Designing an antibody against YgiN

A helix phenylalanine, flanked by leucines and valines, marks a largely hydrophobic site on the quinol monooxygenase YgiN from Nocardioidaceae. Here an antibody Fv is mutated against that site. All structures and outcomes below come from modelling and have not been checked by experiment.

Target, possibly one domain of the protein: MINVTAAITVKPGQGPALEAAFAAARPDTLQEPGCLRYDLQRVRRSDDRYLVLETWASPAALKEHGSTERFADFGKALSEIVAGAPDVTVYEPVGEQVALG

Starting Fv: VH: DVQLQESGPSLVKPSQTLSLTCSVTGDLDIFLNGSWIRKFPGNRLEYMGFVDYFGFTAYNPSLKSRISITRDTSKNQYYLDLNSVTTEDTATYYCANTKLEYWGQGTLVTVSA VL: DIVLTQSPATLSVTPGNSVSLSCRASQSIEDGLHWYQQKSHESPRLLIKYATKLESGIPSRFSGSGSGTDFTLSINSVETEDFGMYFCQQSKQLHRTFGGGTKLEIK

Co-folded model of the target and the binder:
């Protein structure tokens, strides 16, 4: 089980465009094998800073996600609205994890 | 235990396209991303551009009309195409991840008639 | 483009002595400055990221300081394996740039 964060800053006024593009991609992404979490967060009191929270069952599941046409299409949509390259970090769990559910 | 390795021709004629491949092995291949950097005679380094996890690209403005960086996630490879080369493109070409933490060994490309 | 100016161009030092290398940016890059070492026939090696953060596996005699436009790489008690080229590189802009380098050589 691996977690991913993607920190995204959009161009001025482009928050709603990011939110719409993410909402359009999310339902089918959640149906991908091994997708356990795929959520968009906005930094509190910000209109242009976001964080995507992802959880994948395995590194292989994440690699397959990155190879989908949907992921490529989302990347094209993002290129029009982001202020810079997203900052992506991959995490391994340390110790026991709380089950939320 | 990440390794990057450049491959491609060592000699290219003027006006042709220089095409190089970066092959990636190790844990970084989950998030295939990469940059191309070149070192000219005289030890000057030039950042050429990158492709990231999302497939975003950004290029050195001086190269923007001639450069393309692409990737193939299924092969764990990314590529450099530099069009319309001249002798001024003679350099050692490096691939590296986007954060420039891991570098290939470099490959010398000579542009000569 | 953000221009990074490194000085001096060449620095001669006797092993055991300490040195400081300068990198100045043409505009503020906050802490977005990184330091690399390149020895003959080798690829660049990351030493310091984000101005002050020592990369894993790099000897503690290397340190970085500065922010904004003025940055320094310090090497305490230079060892013979430290001779070579040193480059600074900025990541504040999408188009990264490198400094012209400082050659560290034996006196």
């Amino acid at each position: 089980m691996i977690n991913v964060t993607a920190a995204i800053t959009v161009k001025p006024g482009q928050g709603p465009a990011l939110e719409a593009a993410f909402a359009a991609a999310r339902p089918d992404t959640l149906q991908e094998p091994g997708c356990l979490r795929y959520d968009l967060q906005r930094v509190r009191r910000s209109d242009d800073r976001y964080l995507v929270l992802e959880t994948w069952a395995s590194p292989a599941a994440l690699k397959e996600h990155g190879s989908t046409e949907r992921f490529a299409d989302f990347g094209k949509a993002l290129s029009e609205i982001v202020a810079g390259a997203p900052d992506v970090t991959v995490y391994e769990p340390v110790g026991e994890q709380v089950a939320l559910g | 235990d990440v390794q990057l390795q450049e491959s491609g021709p060592s000699l290219v004629k003027p006006s042709q396209t220089l095409s190089l491949t970066c092959s990636v092995t190790g844990d970084l291949d989950i998030f295939l991303n990469g940059s191309w950097i070149r070192k000219f005679p005289g030890n000057r380094l030039e950042y050429m551009g990158f492709v990231d996890y999302f497939g975003f690209t950004a290029y050195n403005p001086s190269l923007k009309s001639r450069i393309s960086i692409t990737r193939d996630t299924s092969k764990n490879q990314y590529y450099l195409d530099l069009n319309s080369v001249t002798t001024e493109d003679t350099a050692t070409y490096y691939c590296a991840n986007t954060k420039l933490e891991y570098w290939g060994q470099g490959t010398l490309v000579t542009v000569s008639a | 483009d953000i221009v990074l100016t490194q000085s001096p161009a060449t620095l001669s030092v006797t092993p055991g002595n300490s040195v400081s290398l300068s990198c100045r940016a043409s505009q503020s890059i906050e802490d977005g400055l990184h330091w690399y070492q390149q020895k003959s026939h080798e690829s660049p090696r990351l030493l310091i990221k984000y101005a002050t953060k020592l990369e894993s596996g790099i000897p503690s005699r290397f340190s970085g300081s500065g922010s904004g436009t003025d940055f320094t790489l310090s090497i305490n008690s230079v060892e013979t394996e430290d001779f070579g080229m040193y480059f600074c590189q900025q990541s504040k802009q999408l188009h990264r740039t490198f400094g012209g380098g400082t050659k560290l050589e034996i006196k």

That phenylalanine is F71. Antibody residues carry a VH or VL label, bare residues belong to the target, and numbering is sequential along each chain. Each candidate is built on the best design so far, the baseline, and compared with it.

Q: What happens with VH D29Q in CDR-H1 and VH F54V in CDR-H2?

A: The candidate comes out behind in the prediction, with no reliable placement. VH D29 only grazes K63, whereas VH F54 nestles among A6, F71, L78 and P86. Valine probably underfills that pocket, though either mutation could contribute.

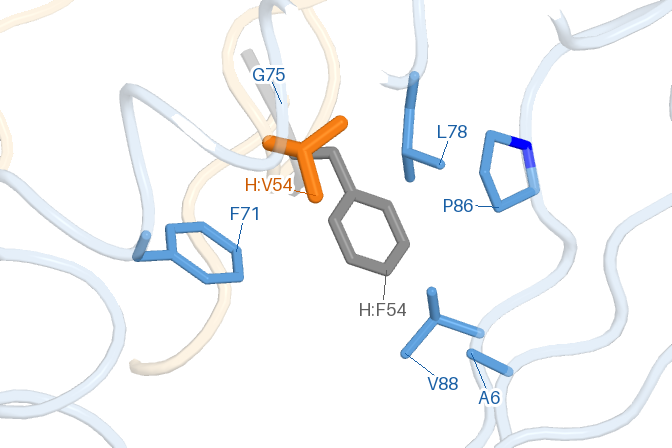
VH F54V overlaid on the baseline pose near A6, F71, L78 and P86, with the old side chain gray, the new one orange and target residues blue. In every panel, a dashed line is a polar contact in that particular model; some don't hold up in repeat predictions, and the text doesn't count them.

Q: What does VL K53T do in CDR-L2?

A: The prediction is essentially unchanged. Neither lysine nor threonine makes a lasting contact with the target, and the baseline stays.

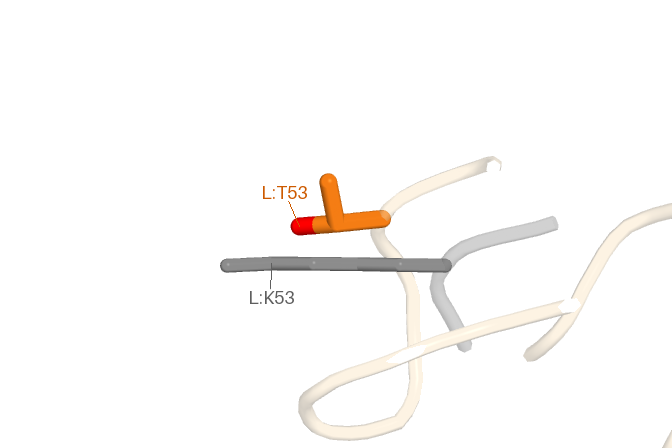
VL K53T, with no target residue close enough to draw.

Q: How do VH Y53R and VH F56H fare in CDR-H2?

A: The modelled interaction gets weaker, and the pose becomes uncertain. VH Y53 had rested against F71 and V88, and VH F56 against S79 and V82. Charged or polar replacements plausibly suit these mostly nonpolar surfaces less well.

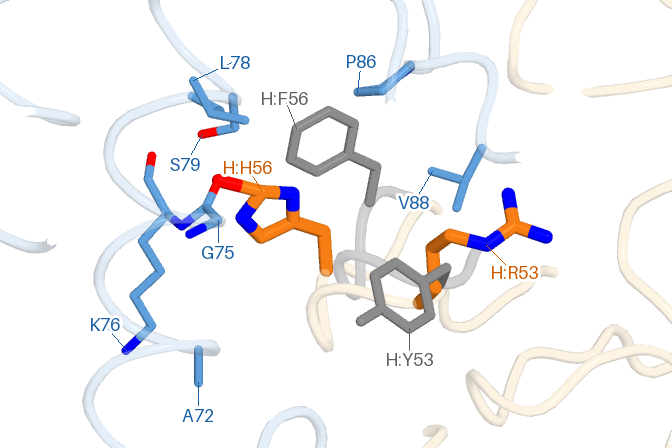
VH F56H and VH Y53R near L78, S79, P86 and V88.

Q: And VH Y53N alone?

A: It comes out behind in the prediction, again without a dependable pose. A short polar amide is unlikely to cover F71 and V88 as the tyrosine ring does.

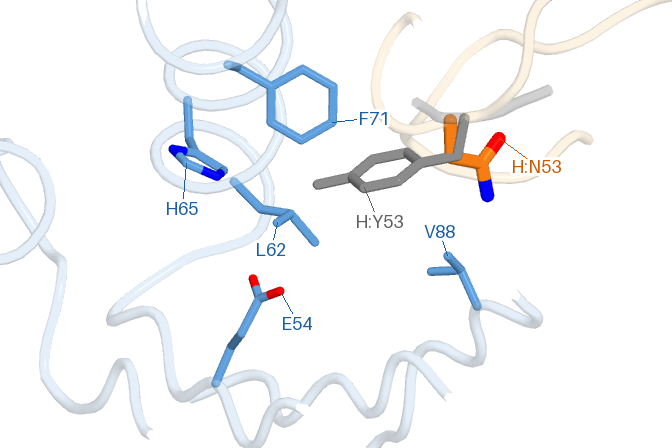
VH Y53N near L62, F71 and V88.

Q: What is the effect of VH F54L?

A: Predicted binding weakens, and the model cannot place the antibody with confidence. Leucine is still hydrophobic, so the pocket formed by A6, F71, L78 and P86 seems to need a ring's size and flat shape too.

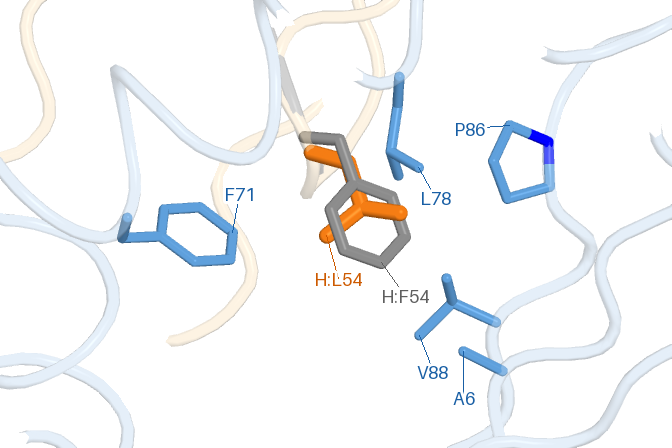
VH F54L near A6, F71, L78 and P86.

Q: What about VH F56V?

A: This candidate comes out ahead in the prediction and becomes the baseline. Phenylalanine touched S79 and V82, while valine keeps S79 and trades V82 for L78. A compact nonpolar group may let the loop sit more snugly against this helix.

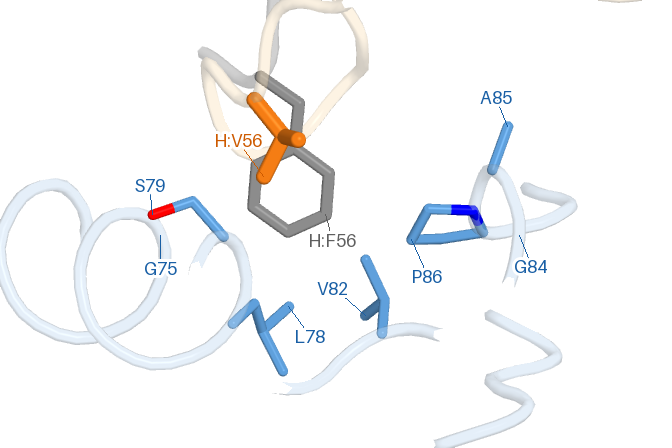
VH F56V near L78, S79 and V82.

Q: What follows from VH K99W in CDR-H3 and VL L94W in CDR-L3?

A: The modelled interaction gets much weaker, and no trustworthy pose emerges. In the baseline, VH K99 forms a salt bridge with D87 and hydrogen bonds to T89 and the V88 backbone, while VL L94 lies against G84 and A85. Tryptophan cannot replace the lysine's charge and may crowd the target loop at VL 94, but the two effects cannot be separated.

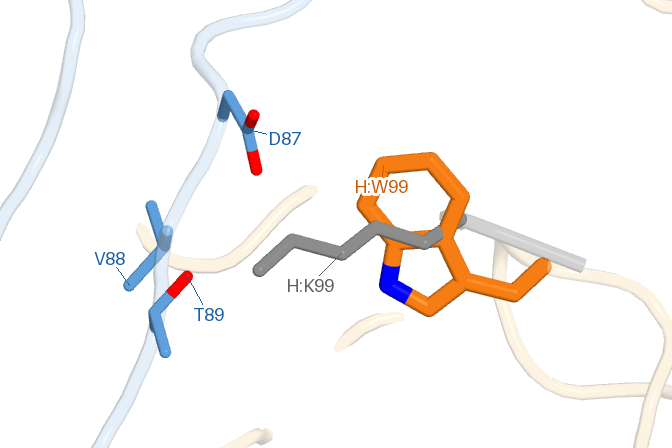
VH K99W near D87, V88 and T89.

Q: How does VL K53T do alongside VL Q93T in CDR-L3?

A: The pair comes out ahead in the prediction, and both are carried forward. Neither position holds a steady target contact before or after. Elsewhere, VH D29 gains V90, VH I30 leaves P59, and framework VH N76 loses its hydrogen bond to K63. These contacts do not explain the gain.

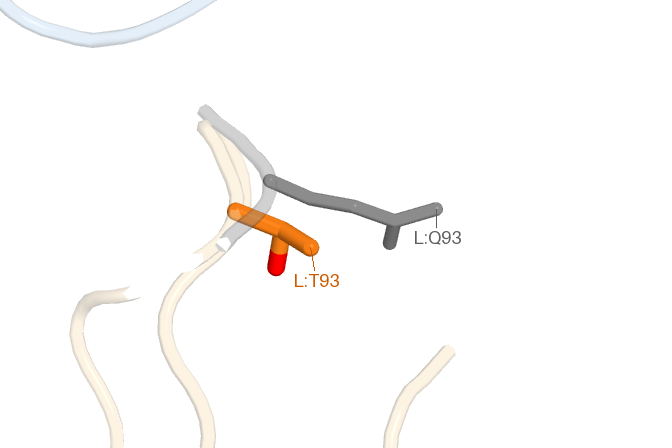
VL Q93T, with no target residue close enough to draw.

Q: What do VH F31I in CDR-H1 and VH F54Y do together?

A: The modelled interaction gets much stronger, and both join the baseline. VH F31 by now touches only G66, whereas isoleucine reaches L62, G66 and F71, and neighbouring VH I30 picks up P59, L62 and K63. The smaller branched side chain may help CDR-H1 settle against the helices. Tyrosine keeps the contacts phenylalanine had in the preceding baseline: A6, F71, F74, L78, P86 and V88.

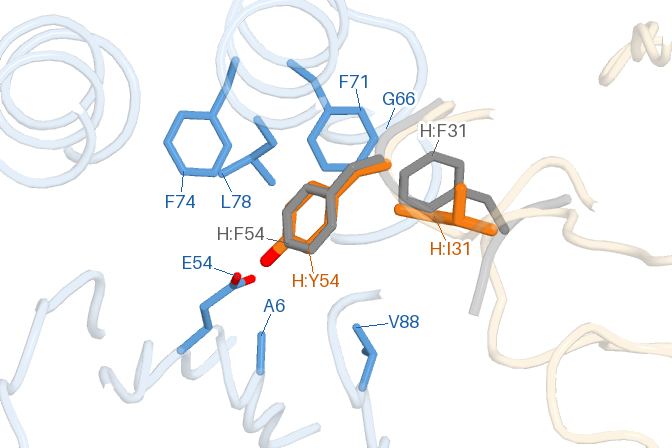
VH F54Y and VH F31I near A6, G66, F71, F74, L78 and V88.

Q: What does the reversal VH Y54F show?

A: The prediction stays about level, so the baseline keeps tyrosine. Both rings touch the same residues, although VL Y50 in CDR-L2 loses a hydrogen bond to D87. The hydroxyl appears dispensable, which points to VH F31I as the main source of the preceding gain.

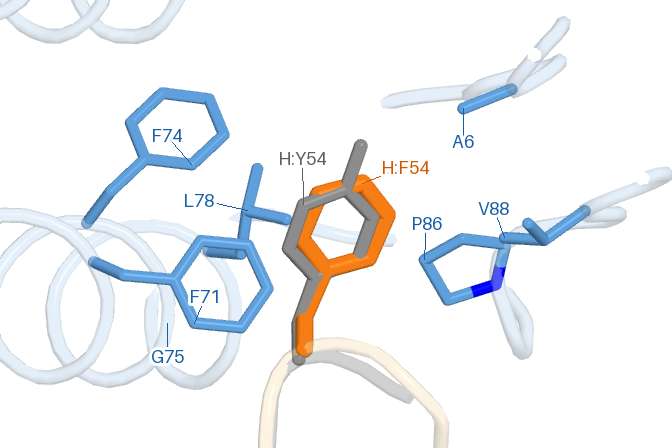
VH Y54F near A6, F71, F74, L78, P86 and V88.

Q: How do VH I30V and VL T93L compare with the baseline?

A: They come out behind in the prediction. VH I30 had touched I2, P59, L62 and K63, but valine holds none of them, perhaps for lack of reach. VL L93 gives up threonine's faint contact with A83 and G84. VH I31 also loses G66 and F71, and the VL Y50 bond to D87 goes, while VH N76 regains K63.

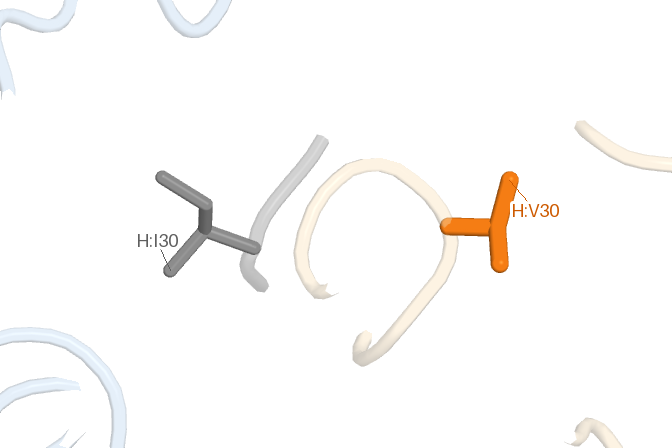
VH I30V, with the old binder overlaid on the new pose and no target residue close enough to draw.

Q: What comes of VH D52F in CDR-H2 with VL L94A?

A: Predicted binding is far weaker. VH D52 had only brushed P86, and phenylalanine presses against P86 and V88. Alanine keeps the VL L94 contact with G84 but loses V82. The pose moves: VH Y53 and VH Y54 gain hydrogen bonds to the target's E54, while VH I31 loses G66 and F71, and VH Y54 loses P86. The added ring may be displacing its neighbours, though the shortened leucine could also matter.

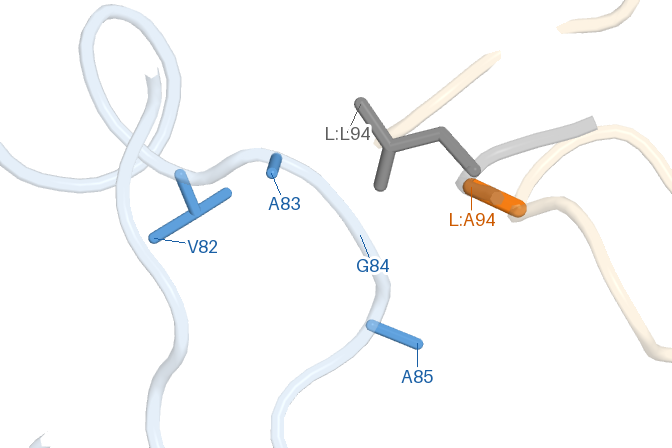
VL L94A near V82, A83, G84 and A85.

Q: Where do VH Y53L and VL R96Y in CDR-L3 lead?

A: The candidate comes out far behind in the prediction. Leucine loses V88 and scarcely reaches F71. VL Y96 hydrogen bonds to the backbone of A85, a residue arginine only skimmed, and new bonds link CDR-H2 to E54 and S79. However, VH I30 and VH I31 both leave L62. The added polar contacts apparently fail to offset the lost hydrophobic ones.

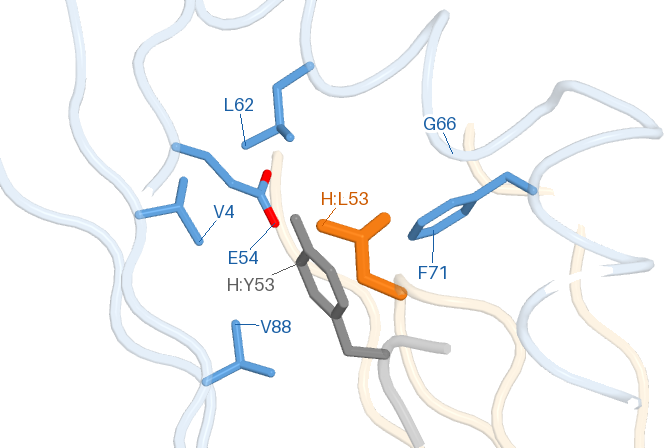
VH Y53L near L62, F71 and V88.

Q: What happens with VH I30R and VL Y50I?

A: The modelled interaction weakens sharply. Arginine keeps P59 but loses I2, L62 and K63, and its charge seems a poor match for a greasy patch beside a lysine. VL I50 cannot hydrogen bond to D87. That bond disappeared at little cost with VH Y54F, so the arginine is the likelier cause, though it is not tested alone.

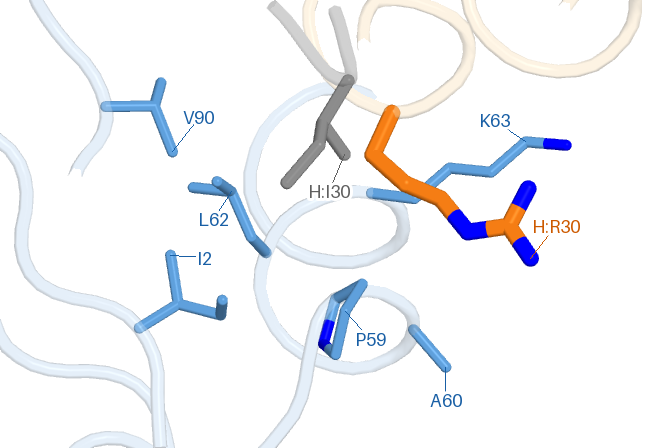
VH I30R near I2, P59, L62 and K63.

Q: What about VH F50R with VH Y54D, both in CDR-H2?

A: They fall far behind in the prediction, leaving no credible pose. VH F50 had covered A85, and VH Y54 had filled the pocket beside F71 and F74. Both mutations put charge against nonpolar surface, where shedding water is probably costly.

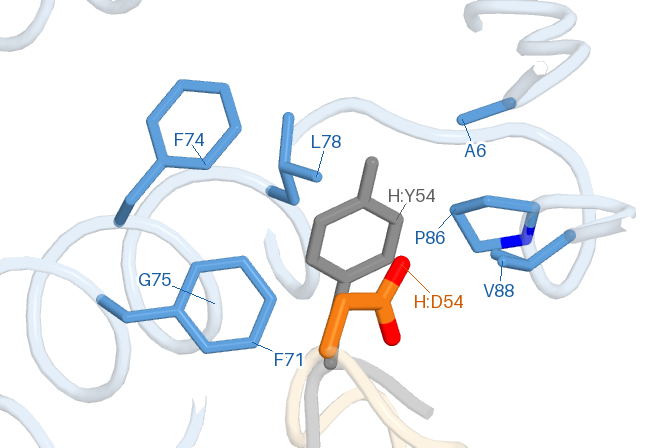
VH Y54D near A6, F71, F74, L78, P86 and V88.

Q: How do VH I31L and VH F50M fare?

A: The modelled interaction gets weaker. Methionine still touches A85, but leucine swaps isoleucine's L62, G66 and F71 for V88 and V90. VH I30 loses K63 and VL Y50 loses D87, while VH N76 bonds to K63. The starting VH F31 also touched V88 and V90, hinting that isoleucine's shape favours the helices, although methionine's share is unknown.

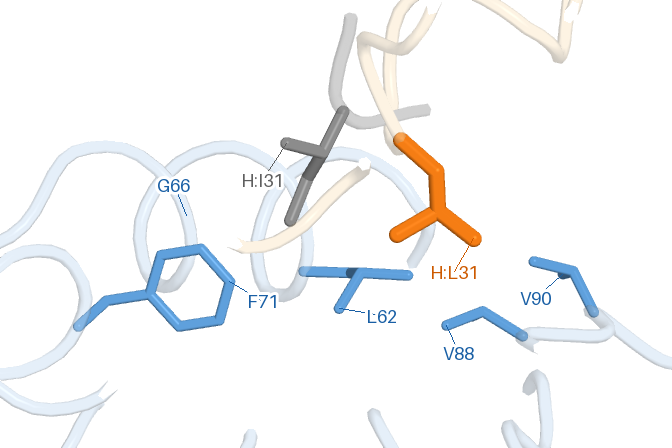
VH I31L near L62, G66, F71, V88 and V90.

The best design carries VH F31I, VH F54Y, VH F56V, VL K53T and VL Q93T. It comes out far ahead of the start in the prediction, with a confidently modelled interface.

Final Fv: VH: DVQLQESGPSLVKPSQTLSLTCSVTGDLDIILNGSWIRKFPGNRLEYMGFVDYYGVTAYNPSLKSRISITRDTSKNQYYLDLNSVTTEDTATYYCANTKLEYWGQGTLVTVSA VL: DIVLTQSPATLSVTPGNSVSLSCRASQSIEDGLHWYQQKSHESPRLLIKYATTLESGIPSRFSGSGSGTDFTLSINSVETEDFGMYFCQQSKTLHRTFGGGTKLEIK

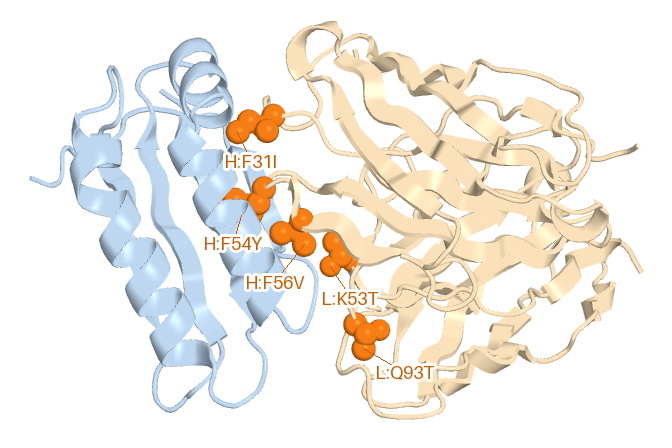
The final complex, with the target pale blue, the binder pale orange and side chains that differ from the start as orange spheres.

Against this target, the predictions favour a hydrophobic core around F71. They prefer tyrosine at VH 53, over F71 and V88, and either phenylalanine or tyrosine at VH 54, in the pocket running from A6 to L78. Beside these rings they favour branched aliphatic side chains: isoleucines at VH 30 and VH 31 near L62, and valine at VH 56 against L78 and S79.

Around that core, the best model has VH K99 and VL Y50 bonding to D87, with VH F50 and VL L94 covering the loop from V82 to A85, though none of these is tested alone. The predictions argue against losing the VH 53 and VH 54 rings, placing charge on the nonpolar patches, or trading hydrophobic contact for extra hydrogen bonds. On evidence from paired mutations only, they also discourage bulky rings at VH 52, VH 99 and VL 94.